# Reading a minibinder's interface with a YbaB/EbfC protein

The target is a YbaB/EbfC family DNA-binding protein from Streptosporangiales. Its site is largely helical, combining a long stretch near the N-terminus with later helices and neighbouring loops. The binder is a 65-residue miniprotein with two helices.

Target sequence: MTDDFQAAMEGLAEEYNRQAGQLRDMYGKLSELTATAHSKDRMVTVTVGSRGQIREIEFDPRVYRKLSPSELSGSVMEQIGAATAEIAERTRELMAPFVPEGLPYEEIFGEGASLESFLPQPVEPSPEERG

Starting binder: SMTDAEQLVEQLQKLLAEIQKAIDEDTAERAASDPGSPNGVFAMAMIILELMVTKSIARKLDGLL

Computed backbone of the complex, before any changes:
């Protein structure tokens, strides 16, 4: 239980704090992502948040002259779909530096997958911790 | 000192347990979502980040043995 052990434990705490800071920073970036879709005729604009929540639906002032109710409803649904697809893609792009190329999505969450496949063996507690 | 080392190990074990709880919650959130949906992808992103932190800490702790 030497100065070497104490220094190693302090280094571990520093590494944890650095990683936790990176995690908080990345969570912020992910949570702030938005995606906006515009209809071709520019009558409808939809904005979604990072989890797919609809944040804003905006209509051009001329929309009531250009679109029937059925056309307007269809345009809104189309833009929701487009923005939803875009936000998921932007999330994957933001995460790309953190996922090794070729690591399949199913390998992380496939049948039988667990934290054991991503964690080292449990660390034995010191005898002093048991006493 | 031995007391300081014991406190640090206990702190790290507690933090790993908290990260595990977050992983479990995000895993449940992902399972409740369509795989390609924004919520499902968000949950997956969080799980990846949480696992990376857990792995980094565990490697350092193994280096002490």

No binding is measured here; every structure and outcome is a computed prediction. Each mutant is made from, and compared with, the parent sequence, meaning the best design so far. All mutations are in the binder.

## Leu8 to Lys and Arg30 to Glu

In the binder's first helix, Leu8 rests against target Met9 and Ala13, while Arg30 has no consistent partner. Would Leu8 to Lys with Arg30 to Glu hurt binding?

Prediction: Yes, it should hurt badly, and the parent stays. The mutant has no reliable pose. A charge in Leu8's nonpolar contact is a plausible cause, but the two mutations cannot be separated.

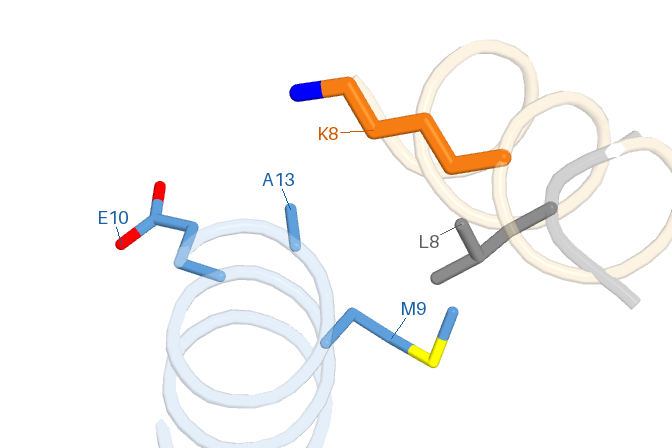
Leu8 to Lys, with the old side chain gray, the new one orange, and target Met9, Glu10 and Ala13 blue. Dashes in these pictures mark polar contacts in a single prediction; only those that persist from model to model count as bonds in the text.

## Ala5 to Leu

One turn earlier, binder Ala5 touches target Phe5. Does Ala5 to Leu make a weaker or stronger partner?

Prediction: Much weaker, it appears, so alanine stays. No convincing complex forms, perhaps because leucine needs more room than this close approach allows.

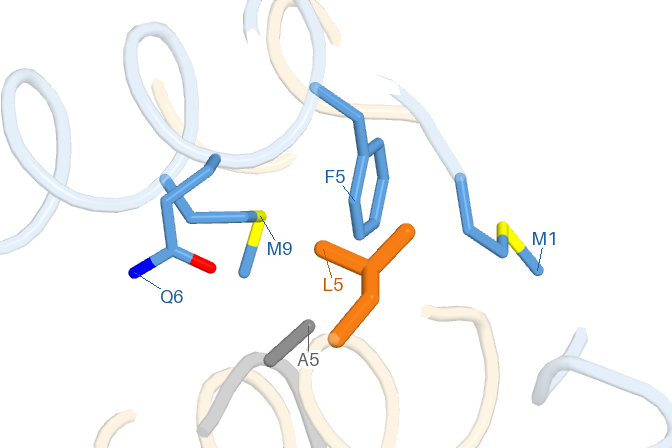
Ala5 to Leu, overlaid on the parent's pose beside target Phe5, Gln6 and Met9.

## Leu51 to Ser and Ser56 to Thr

In the binder's second helix, Leu51 contacts target Leu115 and Phe118, and Ser56 hydrogen-bonds to target Glu15. Would Leu51 to Ser with Ser56 to Thr bind better or worse?

Prediction: Worse than the parent, which is kept. The mutant's placement is uncertain. Losing leucine's hydrophobic surface may be responsible, although threonine's extra methyl could contribute.

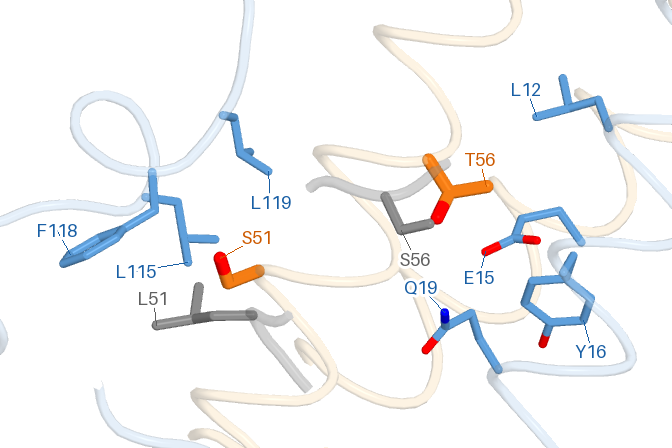
Leu51 to Ser and Ser56 to Thr, overlaid on the parent's pose near target Glu15, Leu115 and Phe118.

## Asn39 to Trp

Near the start of the second helix, binder Asn39 hydrogen-bonds with target Arg51, including backbone to backbone. Could you say whether Asn39 to Trp is favourable?

Prediction: No, strongly unfavourable, and it is dropped. There is no dependable pose to inspect, but the rigid indole may fit poorly against this target loop.

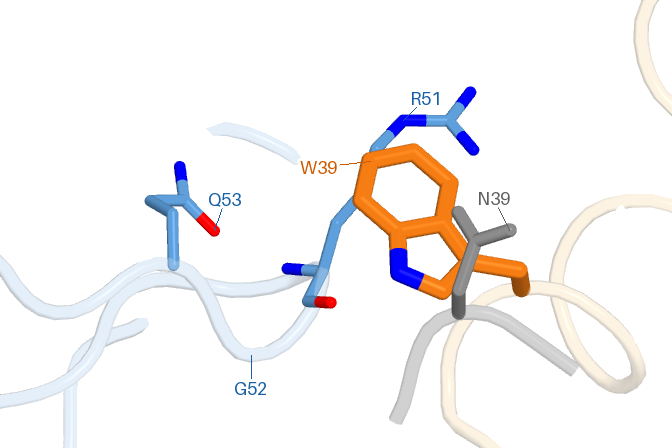
Asn39 to Trp, overlaid on the parent's pose beside target Arg51, Gly52 and Gln53.

## Asn39 to Asp

Asn39 to Asp keeps roughly the shape of the residue bonded to target Arg51 and adds a negative charge. Hypothetically, would binding get worse or better?

Prediction: Far worse, so asparagine remains. One might expect a salt bridge, yet no clear binding arrangement emerges. Losing the amide's hydrogen-bond donor could matter, though the contacts do not settle it.

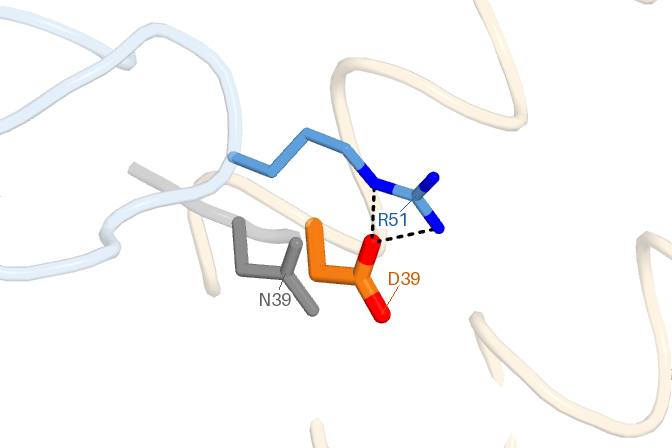
Asn39 to Asp beside target Arg51.

## Ile57 to Ala

Farther along the second helix, binder Ile57 sits against target Leu12 and Tyr16. Would Ile57 to Ala hurt the binder's grip?

Prediction: Yes, it is expected to hurt severely, and isoleucine stays. The mutant cannot be placed with confidence. Alanine's lone methyl probably fails to fill the space that isoleucine fits.

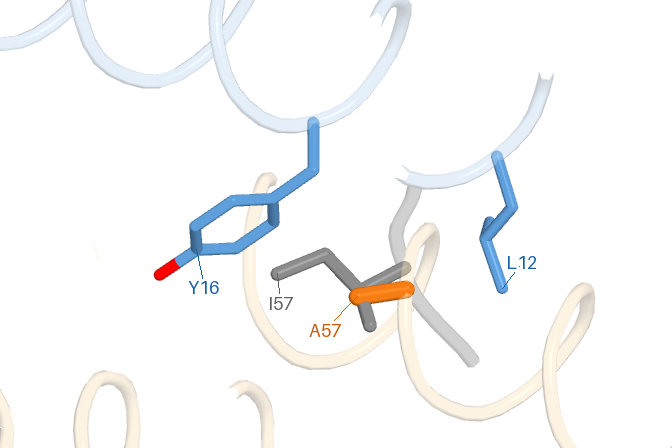
Ile57 to Ala beside target Leu12 and Tyr16.

## Glu29 to Val and Thr54 to His

Binder Glu29, in the first helix, only grazes target Arg51, and binder Thr54, in the second, has no lasting target contact. Does Glu29 to Val with Thr54 to His give a weaker or stronger partner?

Prediction: Much stronger, it appears, and this mutant becomes the parent sequence. Val29 still just brushes target Arg51, and His54 finds no regular partner. Elsewhere, binder Leu8, Lys55 and Ile57 gain contacts with target Glu10, Leu119 and Glu15, respectively. The benefit may be indirect, through how the helices settle, and neither mutation can be credited alone.

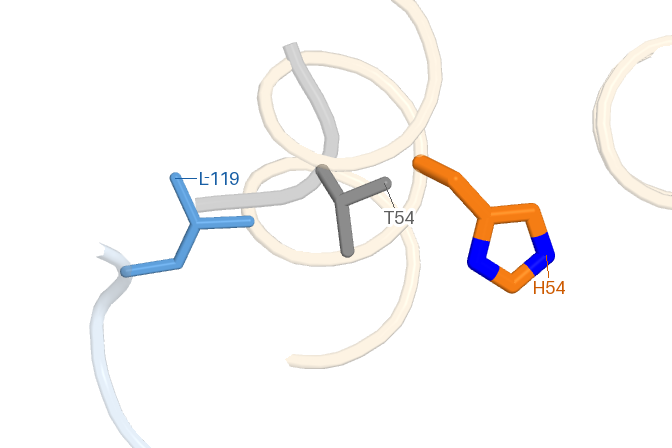
Thr54 to His, shown with target Leu119.

## Lys55 to Ser

Binder Lys55, in the second helix, now lies against target Leu119. Would the Lys55 to Ser mutant bind better or worse?

Prediction: Better than the parent, which it replaces. Serine hardly reaches target Leu119, but binder Ser56 gains a hydrogen bond to target Gln19, and binder Ala5 meets target Gln6. A shorter, uncharged side chain may let the surrounding interface seat more comfortably.

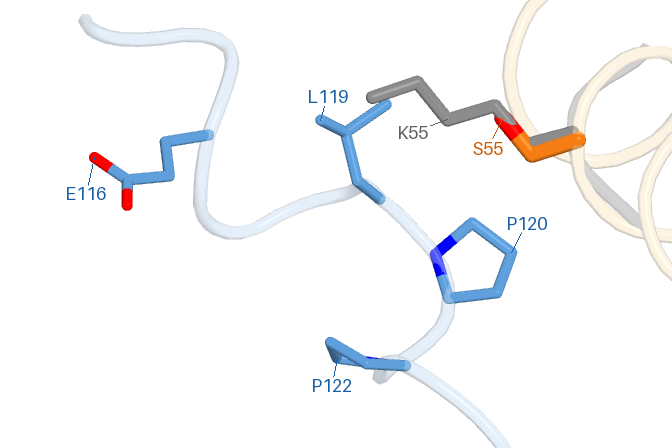
Lys55 to Ser, shown with target Glu116, Leu119, Pro120 and Pro122.

## Asn39 to Arg

In this parent, binder Asn39 still hydrogen-bonds to target Arg51. Is Asn39 to Arg a favourable change?

Prediction: Neutral, neither favourable nor harmful, so the parent stands. Arg39 makes a backbone-to-backbone hydrogen bond with target Arg51. Its flexible side chain may adapt where tryptophan cannot, and neither size nor simple charge pairing explains all three replacements. Remember, though, that tryptophan and aspartate are judged in a different parent.

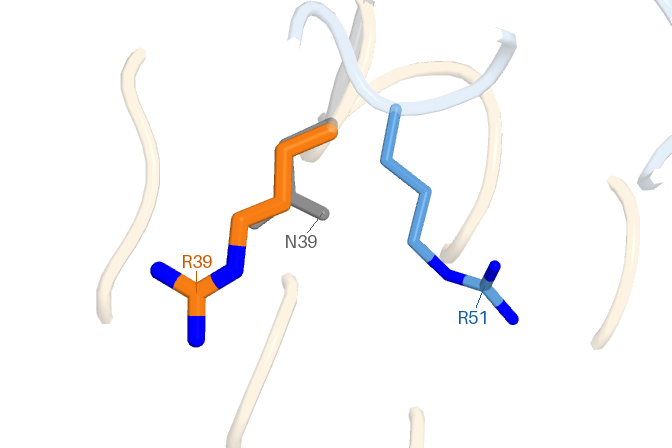
Asn39 to Arg beside target Arg51.

## Ile57 to Tyr

Binder Ile57 now touches target Leu12, Glu15 and Tyr16. Hypothetically, would Ile57 to Tyr make binding worse or better?

Prediction: Far worse, and it is discarded. Tyrosine keeps those neighbours, reaches target Gln19 and hydrogen-bonds to the backbone of target Glu15. Binder Val9 and Leu64 also gain contacts, with target Phe5 and Met9. However, binder Ala5 loses its packing and hydrogen bond with target Gln6, and binder Leu12 leaves target Tyr16. The ring may shift the whole binder. Together with the alanine result, this suggests a space suited to a medium-sized side chain.

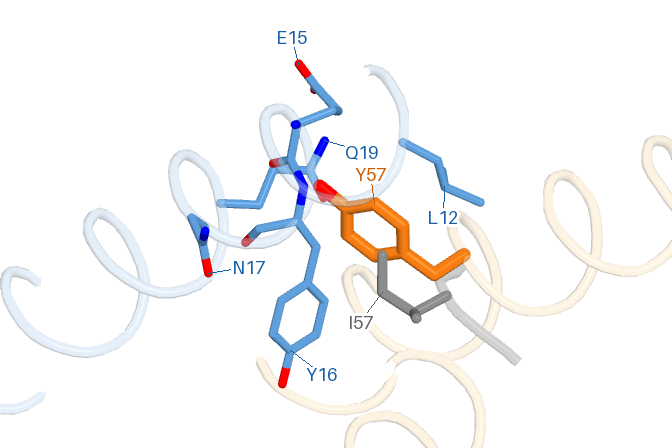
Ile57 to Tyr among target Leu12, Glu15, Tyr16 and Gln19.

## Pro38 to Asn

At the head of the second helix, binder Pro38 nestles among target Arg51, Gly52, Thr84 and Ile87. Would Pro38 to Asn hurt binding?

Prediction: Yes, it should hurt greatly, so proline stays. No trustworthy pose results. Proline suits the first turn of a helix and offers a compact nonpolar ring, and asparagine probably gives up both rigidity and fit.

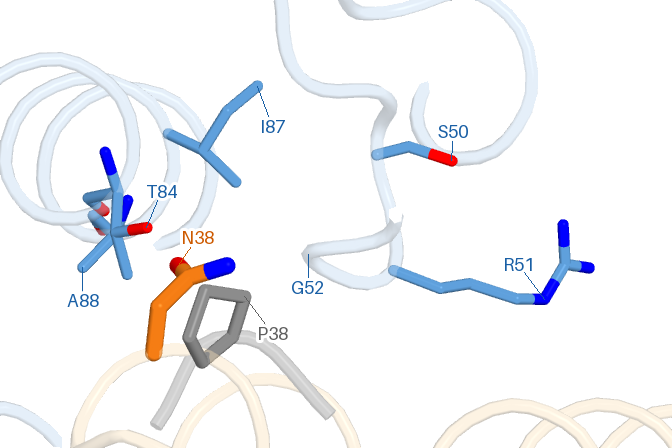
Pro38 to Asn among target Arg51, Gly52, Thr84 and Ile87.

## Pro38 to Tyr

Pro38 to Tyr puts an aromatic ring in the same niche, between the target's Arg51 loop and Ile87 helix. Is this mutant a weaker or stronger partner?

Prediction: Much weaker, it appears, and the parent is unchanged. The binder's position is again unresolved. Tyrosine is probably too large for the niche, and it lacks proline's backbone restraint.

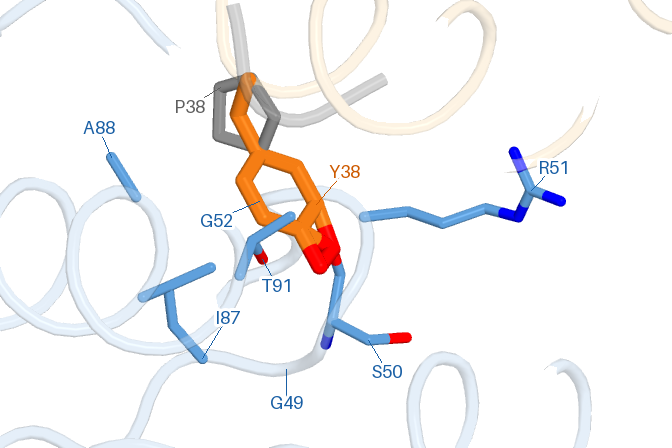
Pro38 to Tyr, overlaid on the parent's pose near target Arg51, Gly52, Ile87 and Thr91.

## Leu49 to Tyr

Midway along the second helix, binder Leu49 meets target Leu23, Met26, Met95 and Phe98. Would the Leu49 to Tyr mutant bind better or worse?

Prediction: Worse than the parent, so leucine is retained. Tyrosine touches the same residues, so the contacts alone do not explain the loss. Its flat ring and polar hydroxyl may suit this oily pocket less well.

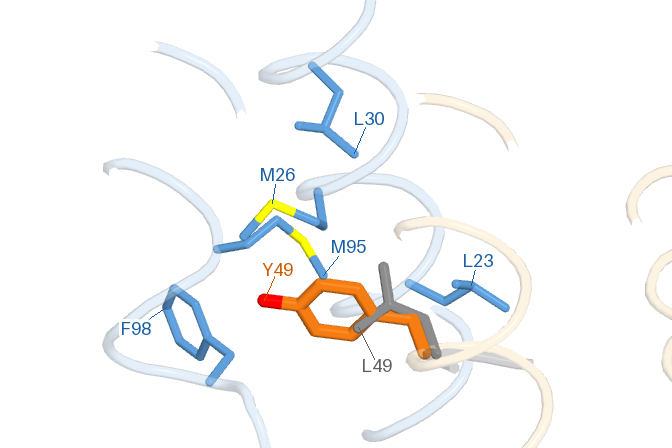
Leu49 to Tyr among target Leu23, Met26, Met95 and Phe98.

## Pro38 to Gln

Pro38 to Gln places a flexible amide where proline meets target Arg51, Gly52, Thr84 and Ile87. Would you call that favourable?

Prediction: No, strongly unfavourable, and proline remains. Glutamine hydrogen-bonds to target Thr91 and the backbone of target Ser50, and keeps proline's partners except Thr84. Far away, binder Ala5 and Leu8 lose hold of target Gln6 and Glu10. The new hydrogen bonds apparently cannot replace proline's shape and stiffness.

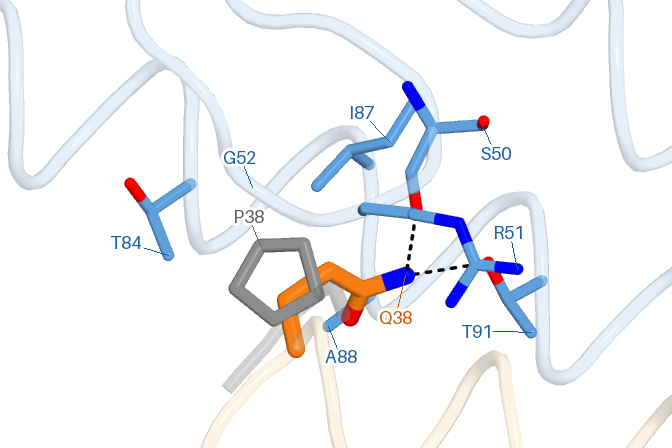
Pro38 to Gln among target Ser50, Arg51, Gly52, Ile87 and Thr91.

## Leu15 to Arg

Back in the first helix, binder Leu15 leans on target Tyr16. Hypothetically, would Leu15 to Arg make binding worse or better?

Prediction: Better, and this mutant becomes the parent sequence. Arginine also leans on target Tyr16, so no new contact accounts for the gain. Its long chain may preserve the packing while its charged tip interacts favourably with water or the aromatic ring.

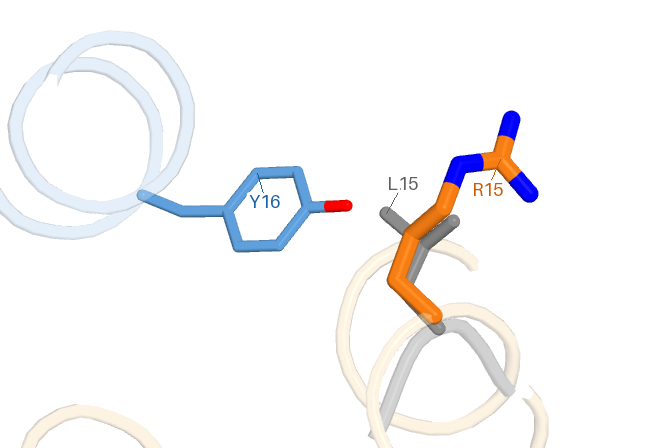
Leu15 to Arg beside target Tyr16.

## Ser1 to Val and Met2 to Leu

At the binder's N-terminus, Ser1 makes a backbone hydrogen bond to target Gln6, and Met2 touches target Thr2. Would Ser1 to Val with Met2 to Leu hurt binding?

Prediction: No, there is likely no real effect, and the parent is kept. Neither new residue holds a steady contact, which suggests that these terminal interactions contribute little.

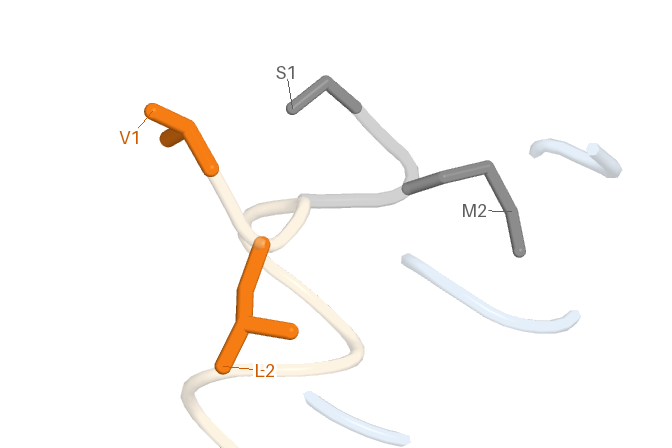
Ser1 to Val and Met2 to Leu, with the parent laid onto the mutant's pose and no target residue close enough to draw.

## Val53 to Ser

In the second helix, binder Val53 rests against target Gln19 and Leu23. Does Val53 to Ser give a weaker or stronger partner?

Prediction: Weaker, it appears, so valine stays. Serine hydrogen-bonds to target Gln19 but gives up target Leu23. Binder Ile57 gains contact with target Gln19, and binder Lys60 forms a salt bridge with target Glu15. These additions seem not to repay the lost hydrophobic packing.

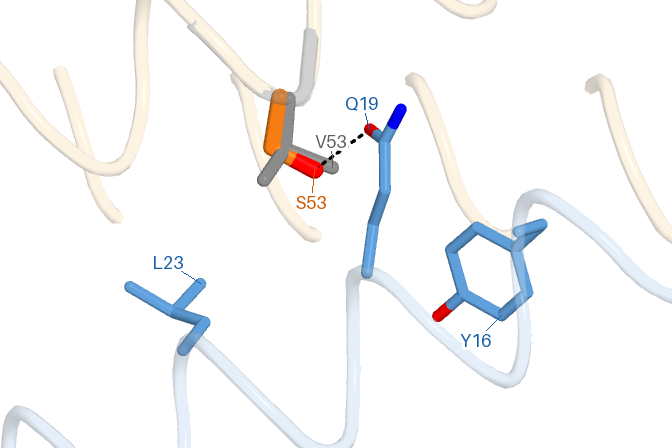
Val53 to Ser beside target Tyr16, Gln19 and Leu23.

## What this target wants from a binder

The best design carries Glu29 to Val, Thr54 to His, Lys55 to Ser and Leu15 to Arg, and is predicted to bind far better than the starting binder.

Final sequence: SMTDAEQLVEQLQKRLAEIQKAIDEDTAVRAASDPGSPNGVFAMAMIILELMVHSSIARKLDGLL

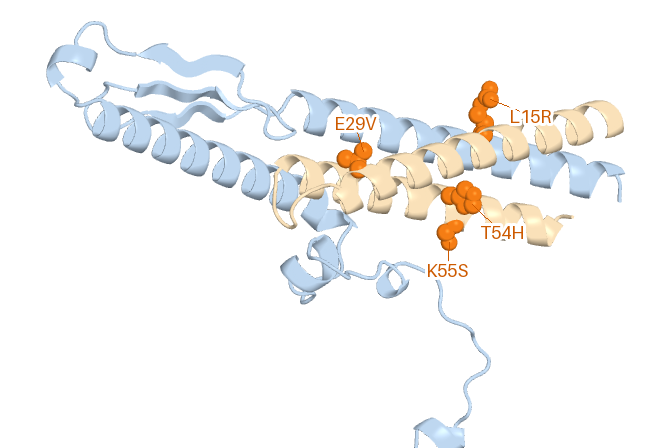
The final complex, with the target pale blue, the binder pale orange and side chains that differ from the start as orange spheres.

The predictions favour a largely hydrophobic face on the binder's second helix, with closely fitted side chains. That means proline at 38 beside the target's Arg51 loop, leucine at 49 against target Met95 and Phe98, valine at 53 against target Leu23, and isoleucine at 57 against target Leu12 and Tyr16. Binder Phe42, Met44 and Ile48 extend this face in the modelled complex, though no mutant tests them.

Elsewhere on the binder, they favour small residues at 5 and 55, arginine over leucine at 15, and asparagine or arginine at 39. Val29 and His54 are supported only as a pair, and the case for leucine at 8 and 51 also rests on double mutants.

The predictions argue against aromatic replacements at binder positions 38, 39, 49 and 57, amides at 38, aspartate at 39, and shrinking 53 or 57. At this site, an added hydrogen bond is not expected to make up for losing a well-fitted nonpolar side chain.